# Fitting a minibinder to a putative quinol monooxygenase

This site on a putative quinol monooxygenase from Pseudomonadota mixes greasy side chains with charged ones across helices, strands and loops. A binder has to cover the nonpolar surface without stripping water from polar groups it cannot partner.

Target sequence: MIKMTLSALALGLAGVGVTTIPAAAQTPAPTYRQLDAGEHALVVRFTVLPEQRENFLRVMKARIADSRTHPAVVDFRILATADPLVFQGFESFTSRAAFQEFARTPQSHAFLTEMKSILARYLEVSFLTPLP

Starting 75-residue binder: DDEFEKTFSKIQKKIRNNPEKYKKEVEKLDDGLSDEEKDEKVIRLIIEEIGSKPSEEDLKFFFDDLPKLLDFYLR

All structures and outcomes here are computed predictions, with no assay behind them. Changes are always in the binder, and the residues they contact are the target's.

## Variant 1

The changes are Q to R at position 12, K to H at 68 and L to R at 70. Q12 hydrogen-bonds to the target's V125 backbone, K68 meets H109 and L70 grazes Y122. Predicted affinity falls below the starting design's. No reliable pose emerges to explain why.

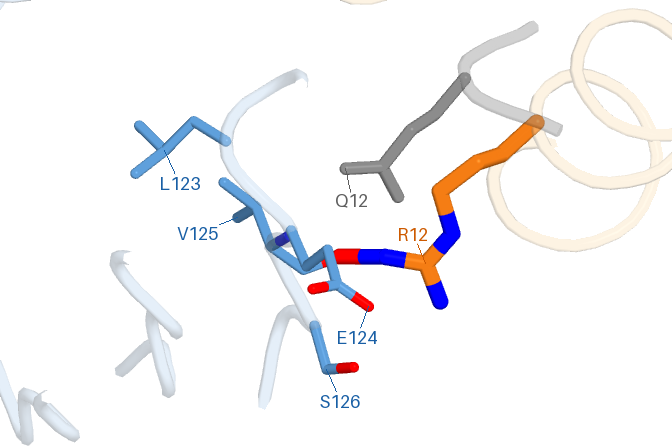
Q to R at 12 near target V125, with the old side chain gray, the new orange and target residues blue. Dashes in these pictures mark polar contacts in a single prediction; the discussion ignores those that don't recur across predictions.

## Variant 2

F to A at position 8 and F to T at 61 replace rings lying on target V125/F127 and F99/Q100, respectively. Modeled binding loosens. The pose is uncertain, plausibly because less nonpolar surface is buried.

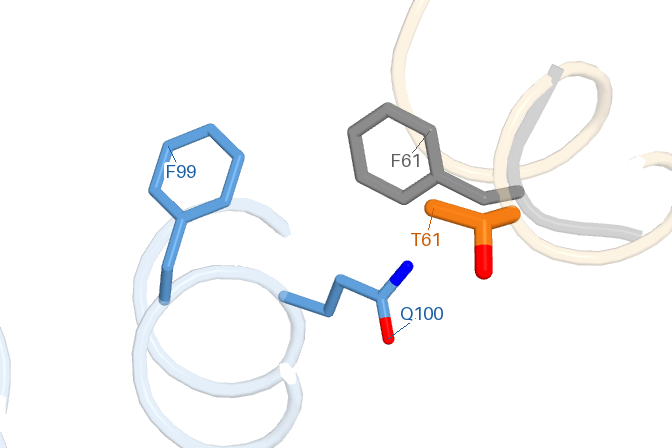
F to T at 61, overlaid on the earlier pose, near target F99 and Q100.

## Variant 3

Here we model Q to K at position 12 and R to K at 16, where the originals bond to target V125's backbone and salt-bridge E124. This appears to impair binding, leaving no dependable pose from which to assign blame.

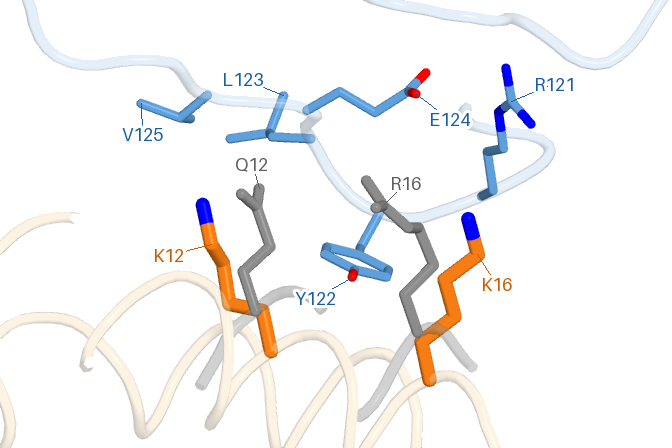
Q to K at 12 and R to K at 16 near target E124 and V125.

## Variant 4

F to V at position 8 and D to Q at 58 replace the ring on target V125/F127 and a salt bridge to R96. Predicted affinity decreases. Placement is unresolved; valine may be too small.

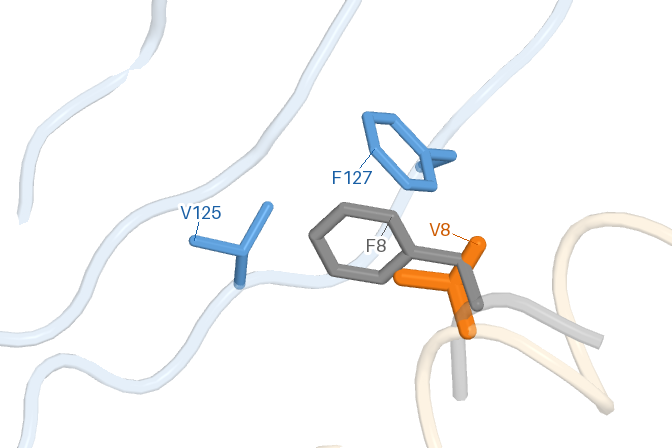
F to V at 8 near target V125 and F127.

## Variant 5

D to F at position 65 and K to Y at 68 replace a salt bridge to target R104 and a contact with H109. Together they tighten predicted binding, giving a new working design.

F65 covers target A103 and L112, while Y68 lies against H109 and L112 and hydrogen-bonds to H109. The binder's D64 takes over R104, and its F72 reaches L119. The pair probably buries more nonpolar surface while the arginine keeps a partner.

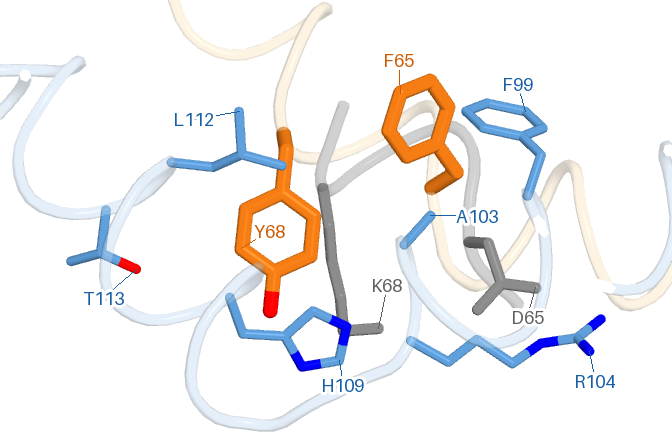
D to F at 65 and K to Y at 68 near target A103, H109 and L112.

## Variant 6

This variant has D to E at position 1, F to Y at 4, F to H at 65 and F to W at 72. D1 grazes target R96; the rings cover R96/F127, A103/L112 and L119/R121/Y122. Modeled binding suffers, and no clear pose remains. More polar rings may suit these patches poorly.

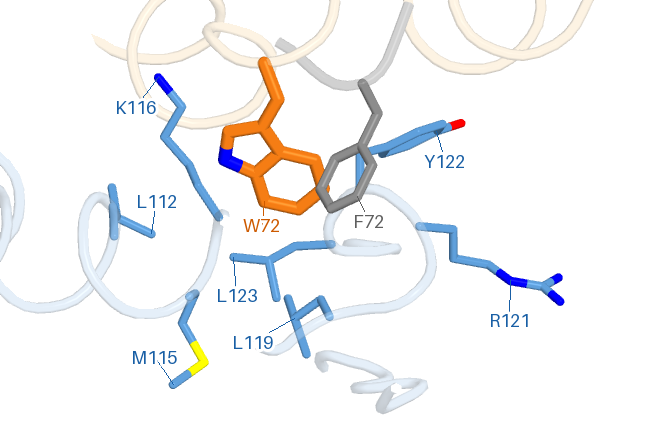
F to W at 72 near target L119, R121 and Y122.

## Variant 7

S to T at position 9 alters a residue without steady contacts, and D to E at 64 lengthens target R104's partner. Predicted affinity increases, and both are kept.

T9 only brushes target F127. E64 retains the salt bridge and adds H109, while binder F65 gains R104 and H109. Glutamate's extra reach may help seat the helix.

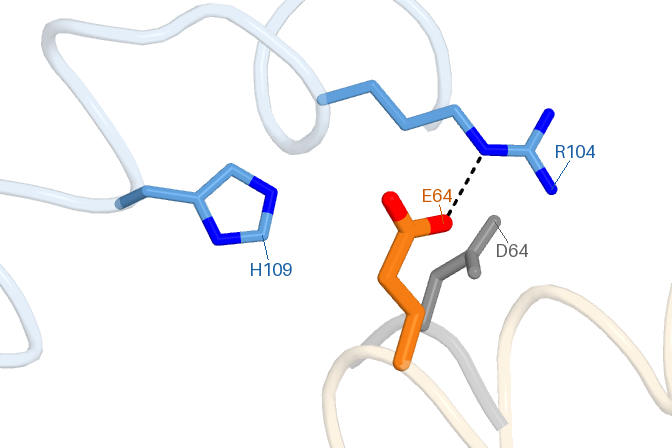
D to E at 64 near target R104 and H109.

## Variant 8

Next come F to Y at position 4, D to M at 58 and F to R at 61. F4 covers target R96/F99/F127, D58 skims R96/Q100 and F61 covers F99/Q100/A103. Computed binding loosens sharply, without a trustworthy pose. Arginine may be costly on a greasy patch with positive neighbors.

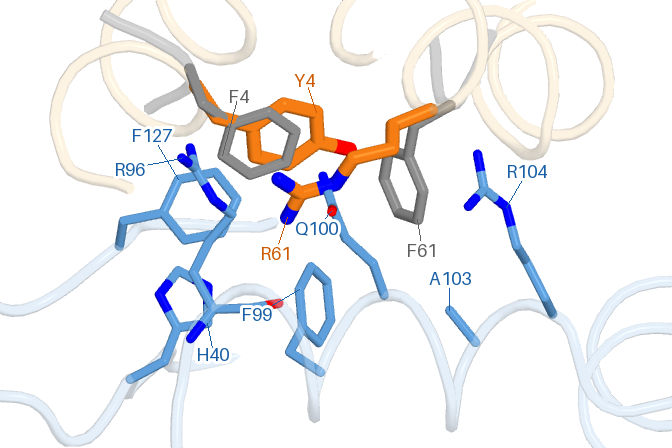
F to R at 61 and F to Y at 4, overlaid on the earlier pose, near target F99 and F127.

## Variant 9

We model Q to V at position 12, F to L at 61, F to A at 72 and Y to A at 73. The originals engage target V125's backbone, F99/Q100/A103, the L119–Y122 loop and Y122. Binding appears severely impaired. Placement is uncertain, and losing three rings probably contributes.

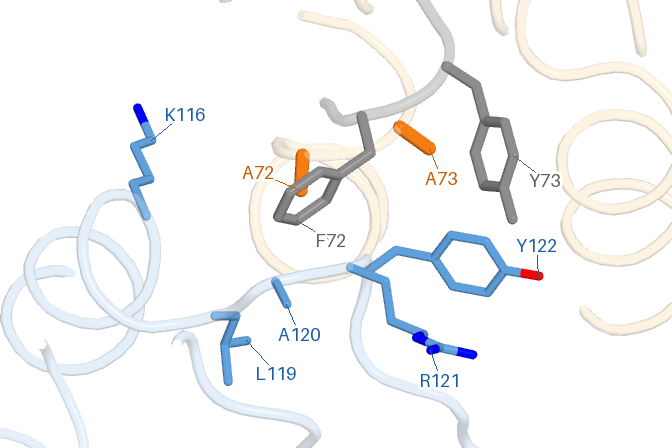
F to A at 72 and Y to A at 73 near target L119 through Y122.

## Variant 10

The changes are E to D at positions 5 and 57, and Y to P at 68. E5 contacts target H40/F127, E57 grazes R104 and Y68 meets H109/L112/K116. Predicted affinity decreases.

D5 keeps only F127, D57's backbone bonds to R104 and P68 meets Y122. Lost hydrogen bonds to both histidines, plus proline's helix strain, are plausible causes.

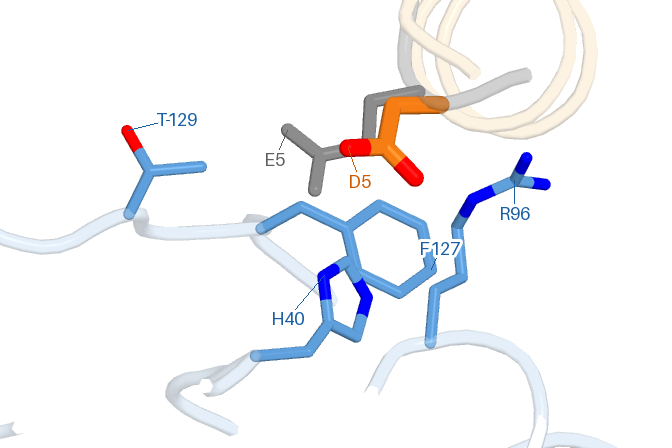
E to D at 5 near target H40 and F127.

## Variant 11

This combines E to D at position 5, F to R at 8, Q to N at 12 and Y to F at 73. Between them, the originals contact target H40, F127, V125 and Y122. Modeled binding loosens greatly, with no settled pose. Burying charge at 8 is one suspect.

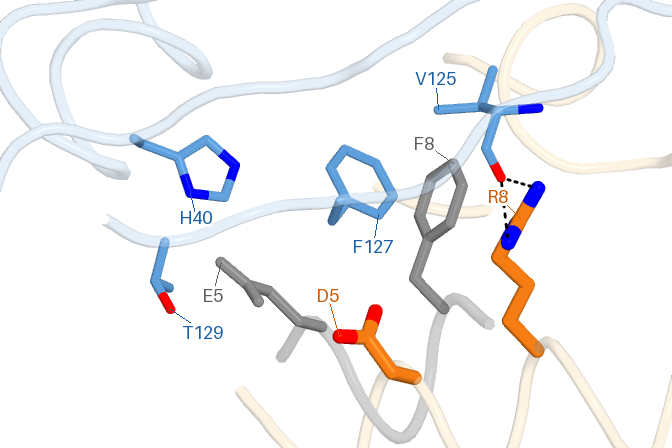
F to R at 8 and E to D at 5 near target H40, V125 and F127.

## Variant 12

D to V at position 58 and F to W at 72 replace a light touch on target R96/Q100 and the ring on L119–Y122. The model suggests much weaker binding.

V58 has no steady partner, W72 trades L119 and A120 for K116, and binder F65 loses R104 and H109. Tryptophan may be too bulky here.

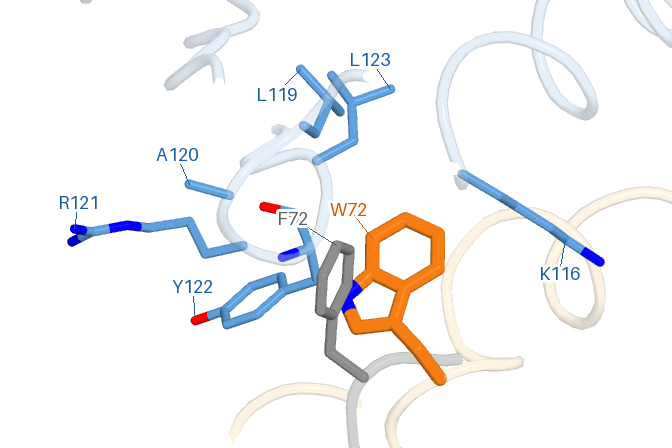
F to W at 72 near target K116, L119 and Y122.

## Variant 13

Here it is F to Y at positions 8 and 62, and L to M at 69. F8 covers target V125/F127, F62 has no steady contact and L69 meets L123. Predicted affinity increases greatly, and all three join the working design.

Y8 keeps F127, Y62 stays off the target and M69 meets Y122. Binder Y68 also reaches Y122, and Y73 hydrogen-bonds to its backbone. Better seating around that loop may explain the gain, though no change is isolated.

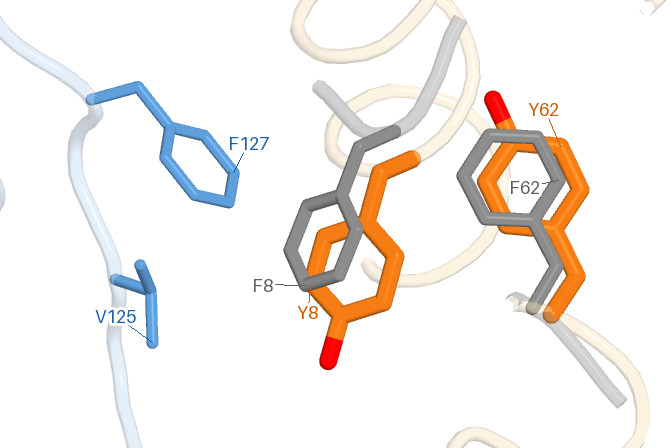
F to Y at 8 and 62, with target V125 and F127.

## Variant 14

R to K at position 16 replaces a hydrogen bond to target L123's backbone; L to F at 59 alters a residue without steady contacts. Computed binding loosens markedly. With no reliable pose, the cause stays open.

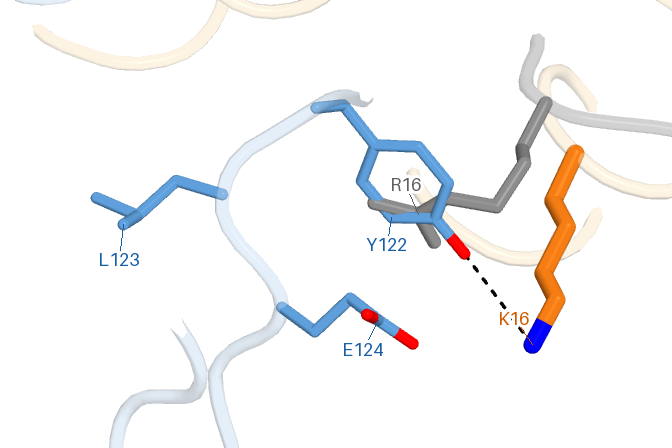
R to K at 16 near target L123 and E124.

## Variant 15

We model E to D at position 5, E to N at 64, F to D at 65 and Y to P at 68. E5 touches target F127; the others collectively cover A103, R104, H109, L112 and Y122. Binding appears badly impaired.

D5 keeps F127, N64 bonds to H109, D65 merely grazes A103 and P68 retains L112/Y122. Losing the salt bridge and both rings probably hurts.

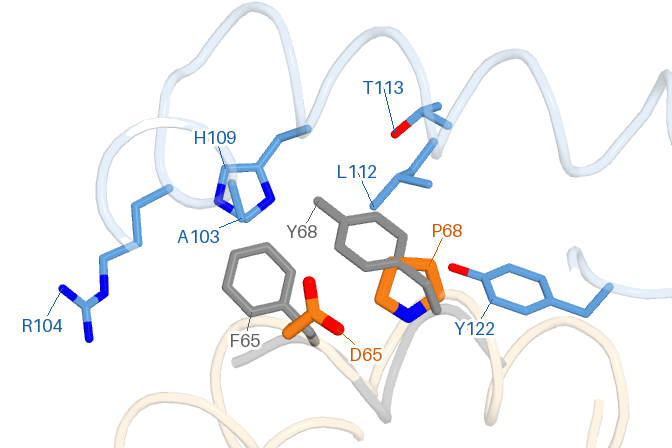
F to D at 65 and Y to P at 68 near target A103, H109 and L112.

## Variant 16

The changes are D to M at position 1, R to K at 16, E to K at 56 and L to F at 66. D1 skims target R96, R16 bonds to L123's backbone, and the others lack steady contacts. Predicted affinity increases, so all four carry forward.

M1 brushes T129, K16 salt-bridges E124, and K56 and F66 remain unengaged. Binder Y8 gains V125 and Q12 gains E124. The bridge may help, but K16 also appears in two losing variants, so context evidently matters.

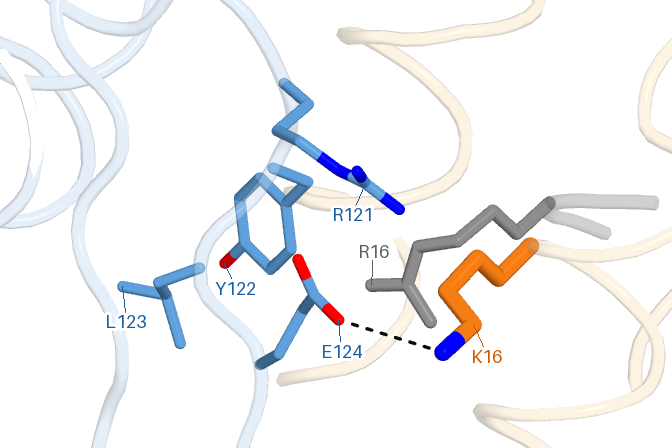
R to K at 16 near target L123 and E124.

## Variant 17

F to S at position 4 and F to Y at 65 replace rings on target R96/F99/F127 and A103/R104/H109/L112. Predicted binding loosens sharply.

S4 only grazes R96, Y65 sits on F99/A103/L112, and the pose shifts, costing binder Q12 and K16 their packing against E124. Either ring may help hold the orientation.

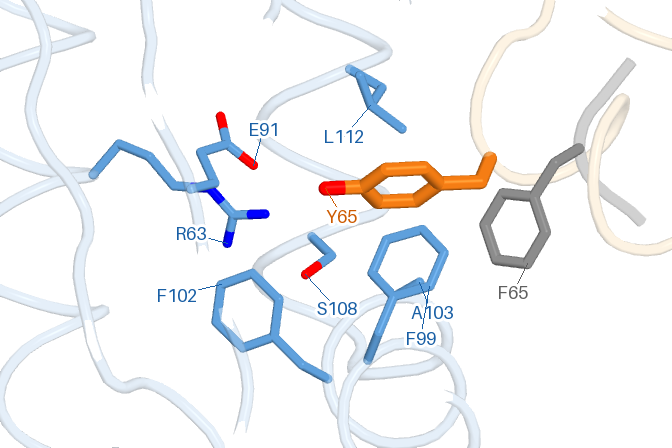
F to Y at 65 near target F99, A103 and L112.

## Variant 18

This models F to H at position 4, E to W at 5 and F to S at 65. It alters the same two rings, plus the glutamate contacting target H40 and F127. Binding appears greatly weakened. No convincing pose results, plausibly because nonpolar packing is lost.

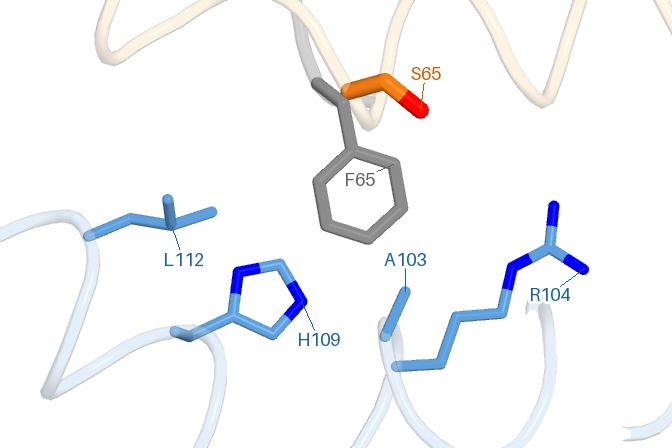
F to S at 65, overlaid on the earlier pose, near target A103 and L112.

## Variant 19

The changes are Y to N at position 8, M to L at 69 and F to Y at 72. The originals cover target V125/F127, Y122, and K116 plus L119–Y122. Predicted affinity drops steeply. The pose is uncertain, but the result matches other variants lacking a ring at 8.

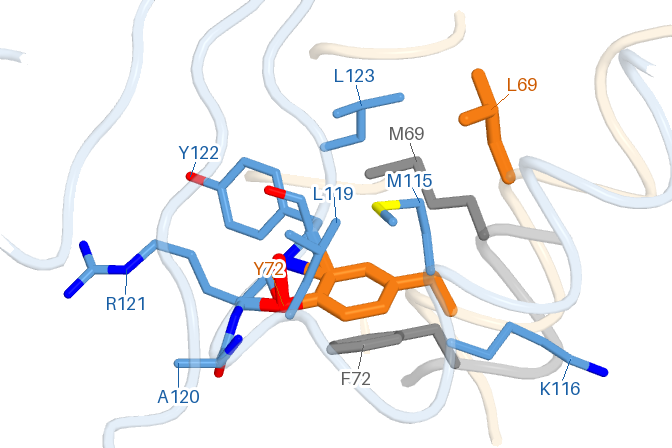
F to Y at 72 and M to L at 69 near target L119 and Y122.

## What this target wants

The best design is variant 16, predicted to bind far better than the start: MDEFEKTYTKIQKKIKNNPEKYKKEVEKLDDGLSDEEKDEKVIRLIIEEIGSKPSKEDLKFYFEFFPYMLDFYLR

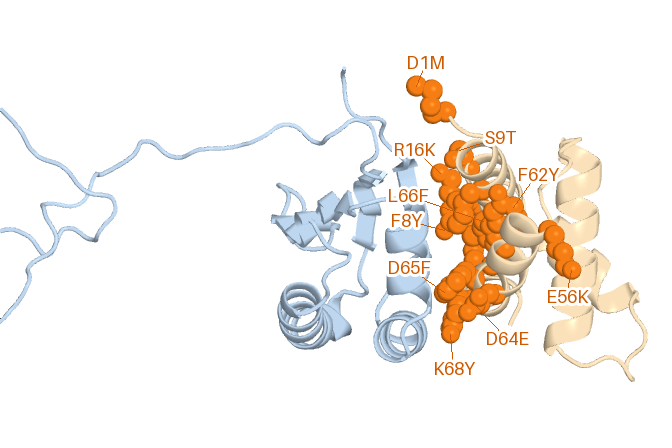
The final complex, target pale blue and binder pale orange, with side chains changed from the start as orange spheres.

The predictions favor two binder helices bearing aromatic rings bordered by polar partners. On the first, F4 and Y8 cover target F99, V125 and F127. Q12 bonds to V125's backbone, while E5, K16 and nearby D2 partner H40, E124 and R96.

On the fourth helix, they favor F61, F65 and Y68 over the target's helical patch from F99 to L112, with acidic E64 and D71 meeting R104 and K116. Flexible M69 and aromatic F72 and Y73 gather around target Y122.

They disfavor small or charged replacements for these rings, more polar side chains at 4 and 65, tryptophan at 72 and proline at 68. Since every variant bundles changes, these single-position preferences remain inferences.